The target is a bacterial TfoX C-terminal domain-containing protein.

Target sequence: MKQNRKLIELRNIGKKIAVRLNEVGIFSENELRVIGPAEAHRMIKKKYANEVLPVCYYLYSFEGALKDKHWNEIDENRKRELRNQIS

Starting nanobody, numbered sequentially along the chain: QVQLQESGGGLVQAGGSLRLSCAASGSISLIFITGWYRQAPGKQRELLASITLFGGIQYADSVKDRFTISRDNAKNTVYLQINSLKPEDTAVYYCNSQVLSSSRRLQTYWGQGTQVTVSS

Every structure and binding outcome here is a computed prediction, and none has been measured.

Problem: The binder's Thr52, in CDR2, rests against the target's Phe27 and hydrogen bonds to its Glu31. What does T52N do?

Solution: Predicted affinity rises, and this variant becomes the baseline. Asn52 keeps the bond to Glu31, lies against that residue, and adds a hydrogen bond to the backbone of the target's Gly25. The longer reach of asparagine probably lets it engage more of this patch.

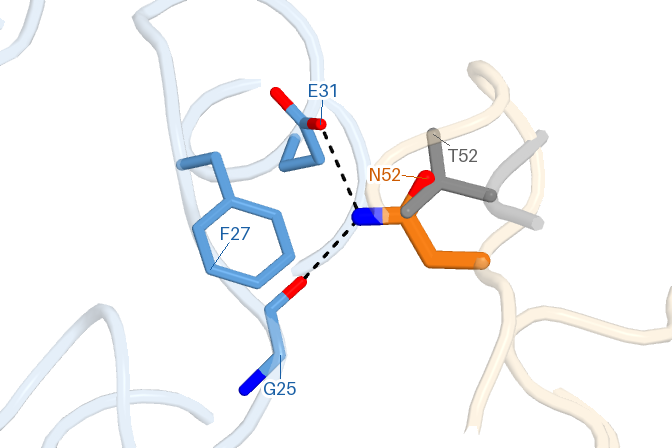
T52N beside the target's Gly25, Phe27 and Glu31, with the old side chain gray, the new one orange and target residues blue. Each close-up shows one of several predicted models, with close polar atoms joined by dashes; the discussion ignores those that don't recur across predictions.

Problem: In CDR3, Gln98 has no consistent contact with the target, while Leu106 touches the target's Ile35, Glu39 and Met43 and bonds to Glu39 through its backbone. How does Q98V/L106T fare?

Solution: The pair is predicted to strengthen binding and is carried forward. Val98 only grazes Met43. Thr106 gives up Ile35 but keeps the other contacts, and its hydroxyl adds a hydrogen bond to Glu39. That bond is a plausible contributor, although neither substitution is tested alone.

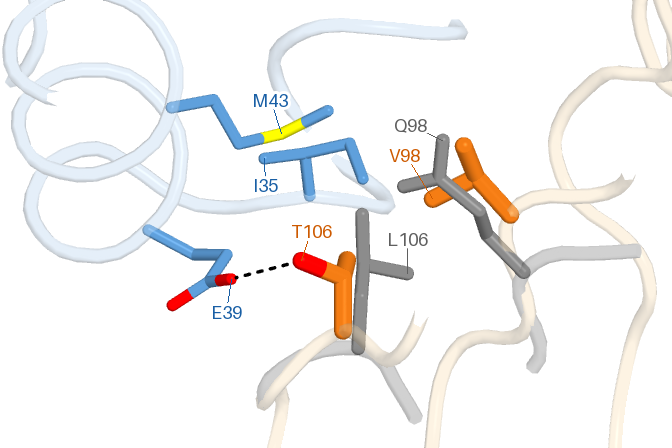
Q98V/L106T with the target's Ile35, Glu39 and Met43.

Problem: Arg104, in CDR3, hydrogen bonds to the backbone of the target's Arg33. What follows from R104F?

Solution: Predicted affinity falls sharply. Phe104 lies against the target's Val34, Ile35 and Gly36 and makes a backbone hydrogen bond with Arg42, but the Arg33 bond is gone. The binder's Asn52 also loses its packing against Glu31, and its Leu100 leaves Ile35. The ring's new contacts apparently cannot repay these losses.

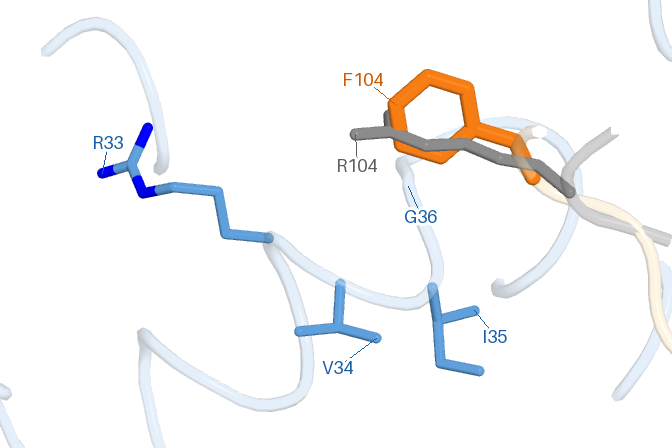
R104F with the target's Arg33, Val34, Ile35 and Gly36.

Problem: The baseline's Asn52 hydrogen bonds to the target's Gly25 backbone and Glu31, and touches Phe27 and Glu31. Does N52Q, one methylene longer, make a difference?

Solution: Predicted affinity barely moves, so Asn52 stays. Gln52 still touches Phe27 and Glu31 but makes neither hydrogen bond, while the binder's Leu53 settles against the target's Val34. Packing may be making up for the lost bonds.

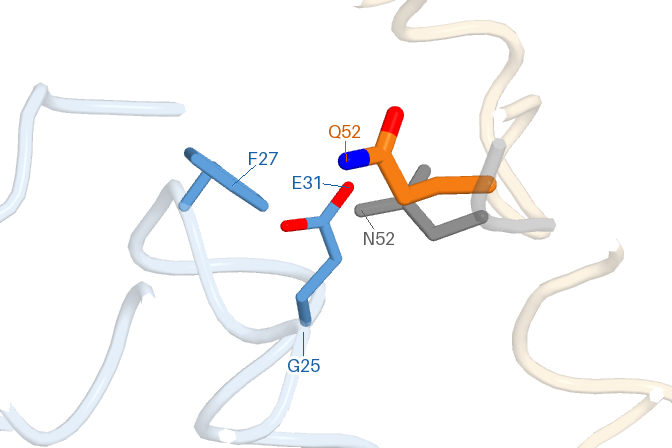
N52Q with the target's Gly25, Phe27 and Glu31.

Problem: Phe32, in CDR1, sits against the target's Gly25, Ile26, Glu31 and Ile35. What happens with F32L?

Solution: This substitution is predicted to weaken binding greatly. The variant cannot be placed reliably on the target, so its contacts are unknown. Leucine is still hydrophobic, which suggests that the site needs the size or flat shape of the ring as well.

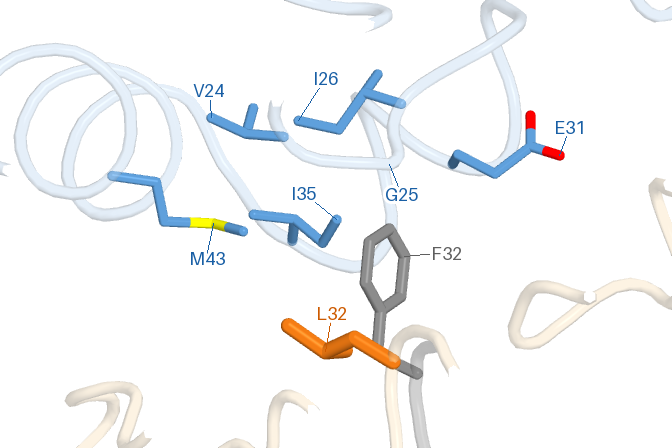
F32L with the target's Val24, Gly25, Ile26, Glu31, Ile35 and Met43.

Problem: Asn52 bonds to the target's Gly25 and Glu31, and its neighbor Leu53 just brushes the target's Val34. What is the effect of N52D/L53Y?

Solution: Predicted affinity drops steeply. The binder shifts position, Asp52 puts a negative charge near Glu31, and Tyr53 finds no lasting contact. Repulsion between the carboxylates is a likely factor, though the tyrosine may share the blame.

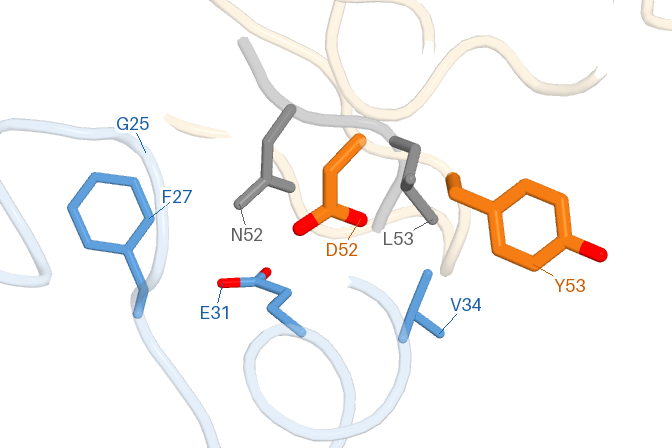
N52D/L53Y with the target's Gly25, Phe27, Glu31 and Val34.

Problem: Gln58, in CDR2, leans on the target's Phe27. How does Q58I compare with the baseline?

Solution: Predicted binding is much the same, and Gln58 is kept. Ile58 also touches Phe27, while Asn52 loses its contact with that ring. This spot seems to accept a polar or a nonpolar side chain of moderate size.

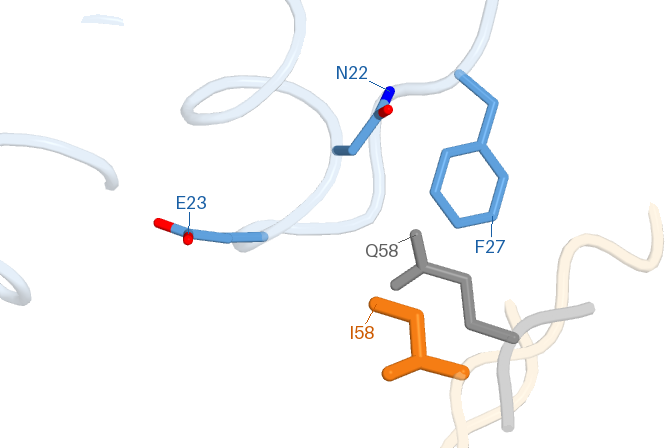
Q58I with the target's Asn22, Glu23 and Phe27.

Problem: Asn52 bridges the target's Gly25 and Glu31, and Leu100, in CDR3, covers the target's Val34 and Ile35. What do we get from N52E/L100A?

Solution: There is a large fall in predicted affinity, and no trustworthy binding arrangement emerges. Glutamate could repel Glu31, and alanine could leave a hydrophobic patch uncovered. This variant cannot separate the two explanations.

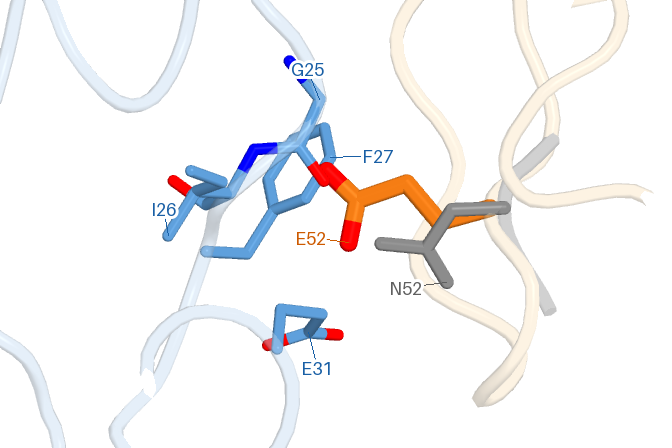
N52E with the target's Gly25, Ile26, Phe27 and Glu31, the variant laid onto the earlier design's pose.

Problem: The baseline still has Arg104 bonded to the backbone of the target's Arg33. What does R104K change?

Solution: Predicted affinity holds level, and the baseline keeps its arginine. Lys104 hydrogen bonds to the backbones of the target's Arg33 and Val34. Both side chains are long, positive hydrogen-bond donors, so either probably suits the carbonyls exposed near this helix end.

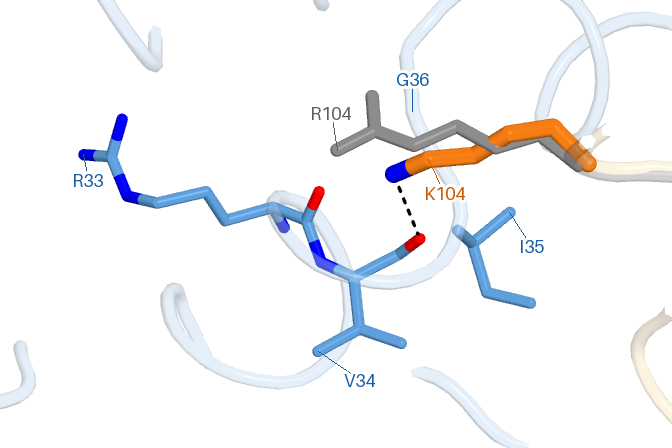
R104K with the target's Arg33, Val34, Ile35 and Gly36.

Problem: Asn52 bonds to the target's Gly25 and Glu31, while Thr106 bonds to its Glu39 and touches Met43. Where does N52K/T106S lead?

Solution: Together they are predicted to weaken binding severely, and the binder's placement becomes uncertain. Lysine might have paired with Glu31, but it may fit the space poorly. Serine keeps a hydroxyl but lacks threonine's methyl group for packing. Either or both could be responsible.

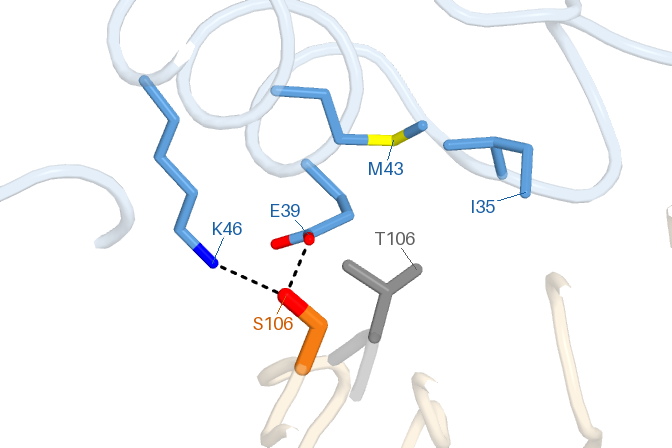
T106S with the target's Ile35, Glu39, Met43 and Lys46.

Problem: Gln58 touches the target's Phe27, and Arg104 bonds to the target's Arg33 backbone. What comes of Q58W/R104F?

Solution: Predicted affinity falls far below the baseline. Trp58 touches the target's Glu23 and Phe27, and Phe104 trades the Arg33 bond for contact with Val34 and a backbone bond to Arg42. The binder's Phe32 gains Val34 but leaves Gly25 and Ile26, and Asn52 leaves Phe27. R104F alone already causes a large predicted loss, so we cannot judge the tryptophan.

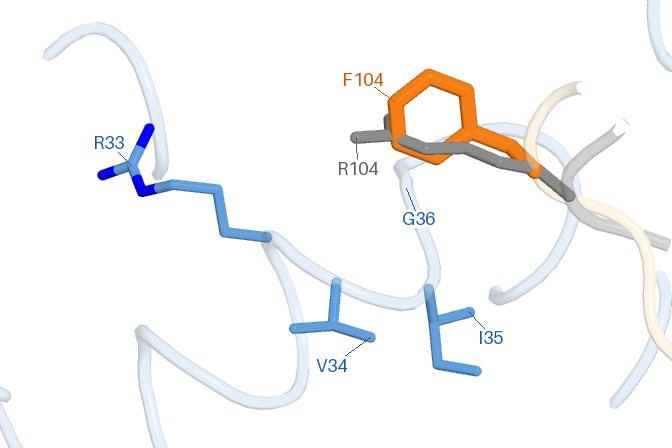
R104F, in the Q58W/R104F variant, with the target's Arg33, Val34, Ile35 and Gly36.

Problem: The ring of Phe32 spans the target's Gly25, Ile26, Glu31 and Ile35. With that glutamate nearby, what does F32R do?

Solution: Binding is predicted to be much weaker, with no dependable model of the complex. Any attraction to Glu31 seems unable to replace an aromatic ring against two isoleucines. Like leucine, arginine probably lacks the shape this site favors.

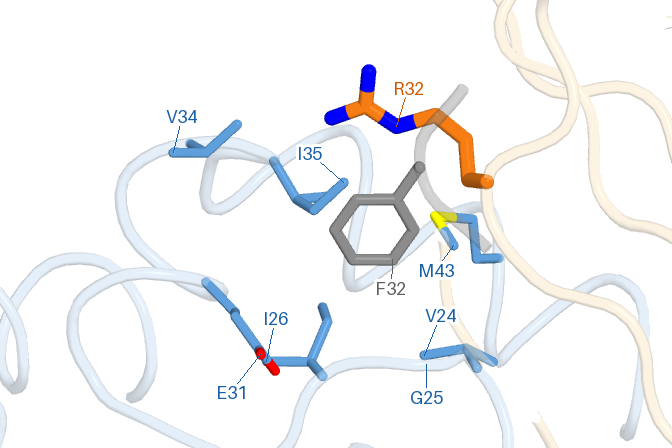
F32R with the target's Val24, Gly25, Ile26, Glu31, Val34, Ile35 and Met43.

Problem: Thr106 bonds to the target's Glu39 through both backbone and side chain, and rests on Glu39 and Met43. How does the similarly branched isoleucine of T106I fare?

Solution: Predicted affinity falls heavily, and the binder sits differently. Ile106 touches the target's Met43 and Lys46 but no longer bonds to Glu39. The binder's Ile33 now meets Val24 and Phe27, and Asn52 lies against Gly25, while Phe32 loses Gly25, Ile26 and Glu31. The earlier leucine held the backbone bond without a hydroxyl, so isoleucine's shape may matter as well as its lack of polarity.

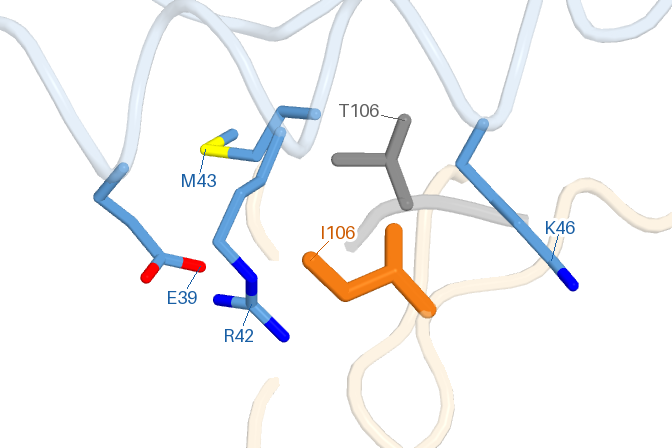
T106I with the target's Glu39, Arg42, Met43 and Lys46, the old binder laid onto the new pose.

Problem: Asn52 touches the target's Phe27 and bonds to its Gly25 and Glu31. What happens when N52Y puts a ring there?

Solution: Predicted affinity is essentially unchanged, and asparagine remains. Tyr52 lies against Gly25 and Phe27 without the hydrogen bonds, and Leu53 again settles on the target's Val34. As with glutamine, packing appears able to stand in for the polar contacts.

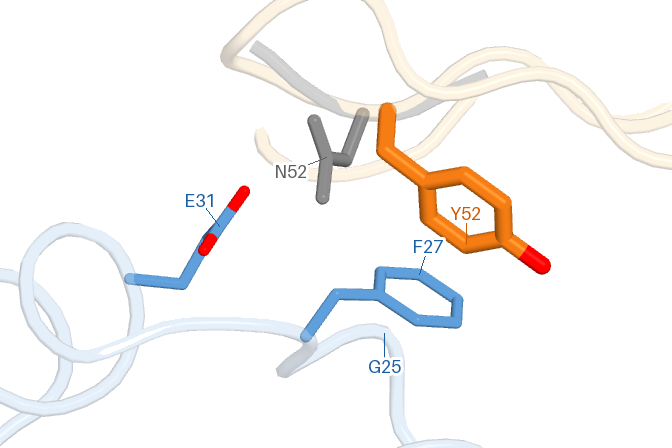
N52Y with the target's Gly25, Phe27 and Glu31.

Problem: The binder's Ile33, in CDR1, only skims the target's Gly25. Does its isomer, in I33L, behave differently?

Solution: The substitution is predicted to strengthen binding and joins the baseline. Leu33 makes firmer contact with Gly25. Leucine branches farther from the backbone, which probably lets it fit closely against a residue that has no side chain.

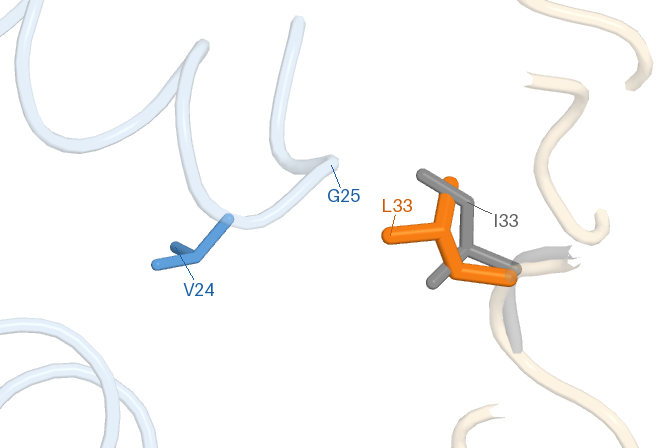
I33L with the target's Val24 and Gly25.

Problem: Arg104 reaches the backbone of the target's Arg33. What is the result of R104T?

Solution: Predicted affinity falls, so Arg104 stays. Thr104 makes a backbone bond with the target's Arg42 but none with Arg33. The binder's Leu100 also loses Ile35, and its Thr106 loses Met43. Threonine is probably too short to make the link that arginine and lysine provide.

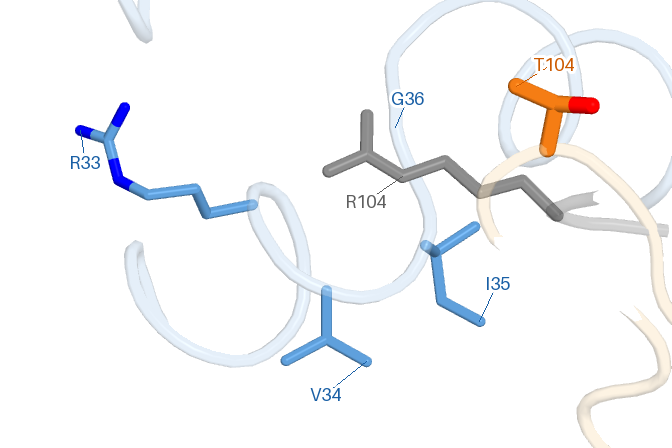
R104T with the target's Arg33, Val34, Ile35 and Gly36.

The best design overall carries I33L/T52N/Q98V/L106T. Its predicted affinity is far above that of the starting nanobody, and its interface is modelled with confidence.

Final sequence: QVQLQESGGGLVQAGGSLRLSCAASGSISLIFLTGWYRQAPGKQRELLASINLFGGIQYADSVKDRFTISRDNAKNTVYLQINSLKPEDTAVYYCNSVVLSSSRRTQTYWGQGTQVTVSS

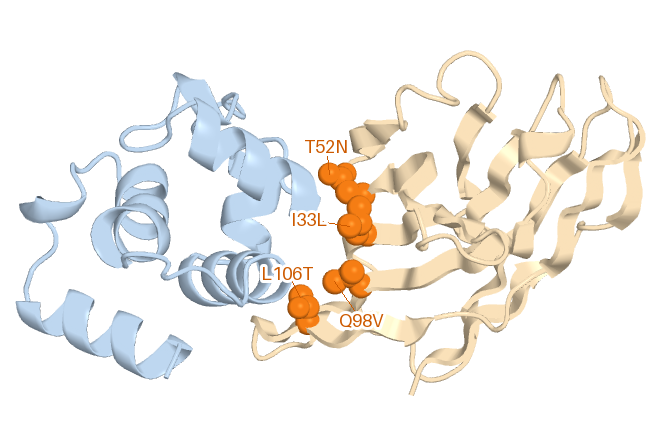
The whole final complex, with the target pale blue, the binder pale orange and the side chains that differ from the start as orange spheres.

What does this target want from a binder? In CDR1, the predictions favor Phe32 against the target's Gly25, Ile26, Glu31 and Ile35, with Leu33 beside it on Gly25. In CDR2, they favor an uncharged residue at 52, where asparagine, glutamine and tyrosine do about equally well, and accept glutamine or isoleucine at 58 against the target's Phe27. The binder's Phe54, never varied, covers the target's Asn30, Glu31 and Val34.

In CDR3, the predictions favor a long, positive donor at 104 for the target's Arg33 backbone, and Thr106, which arrived with Val98, bonded to the target's Glu39. Leu100 supplies hydrophobic cover for Val34 and Ile35. Arg105, also never varied, forms a salt bridge with Glu39 in the final model despite lying close to the target's Arg42.

The predictions disfavor leucine or arginine at 32, phenylalanine or threonine at 104, and isoleucine at 106. Charged residues at 52 also look risky, though each was tried only alongside another substitution.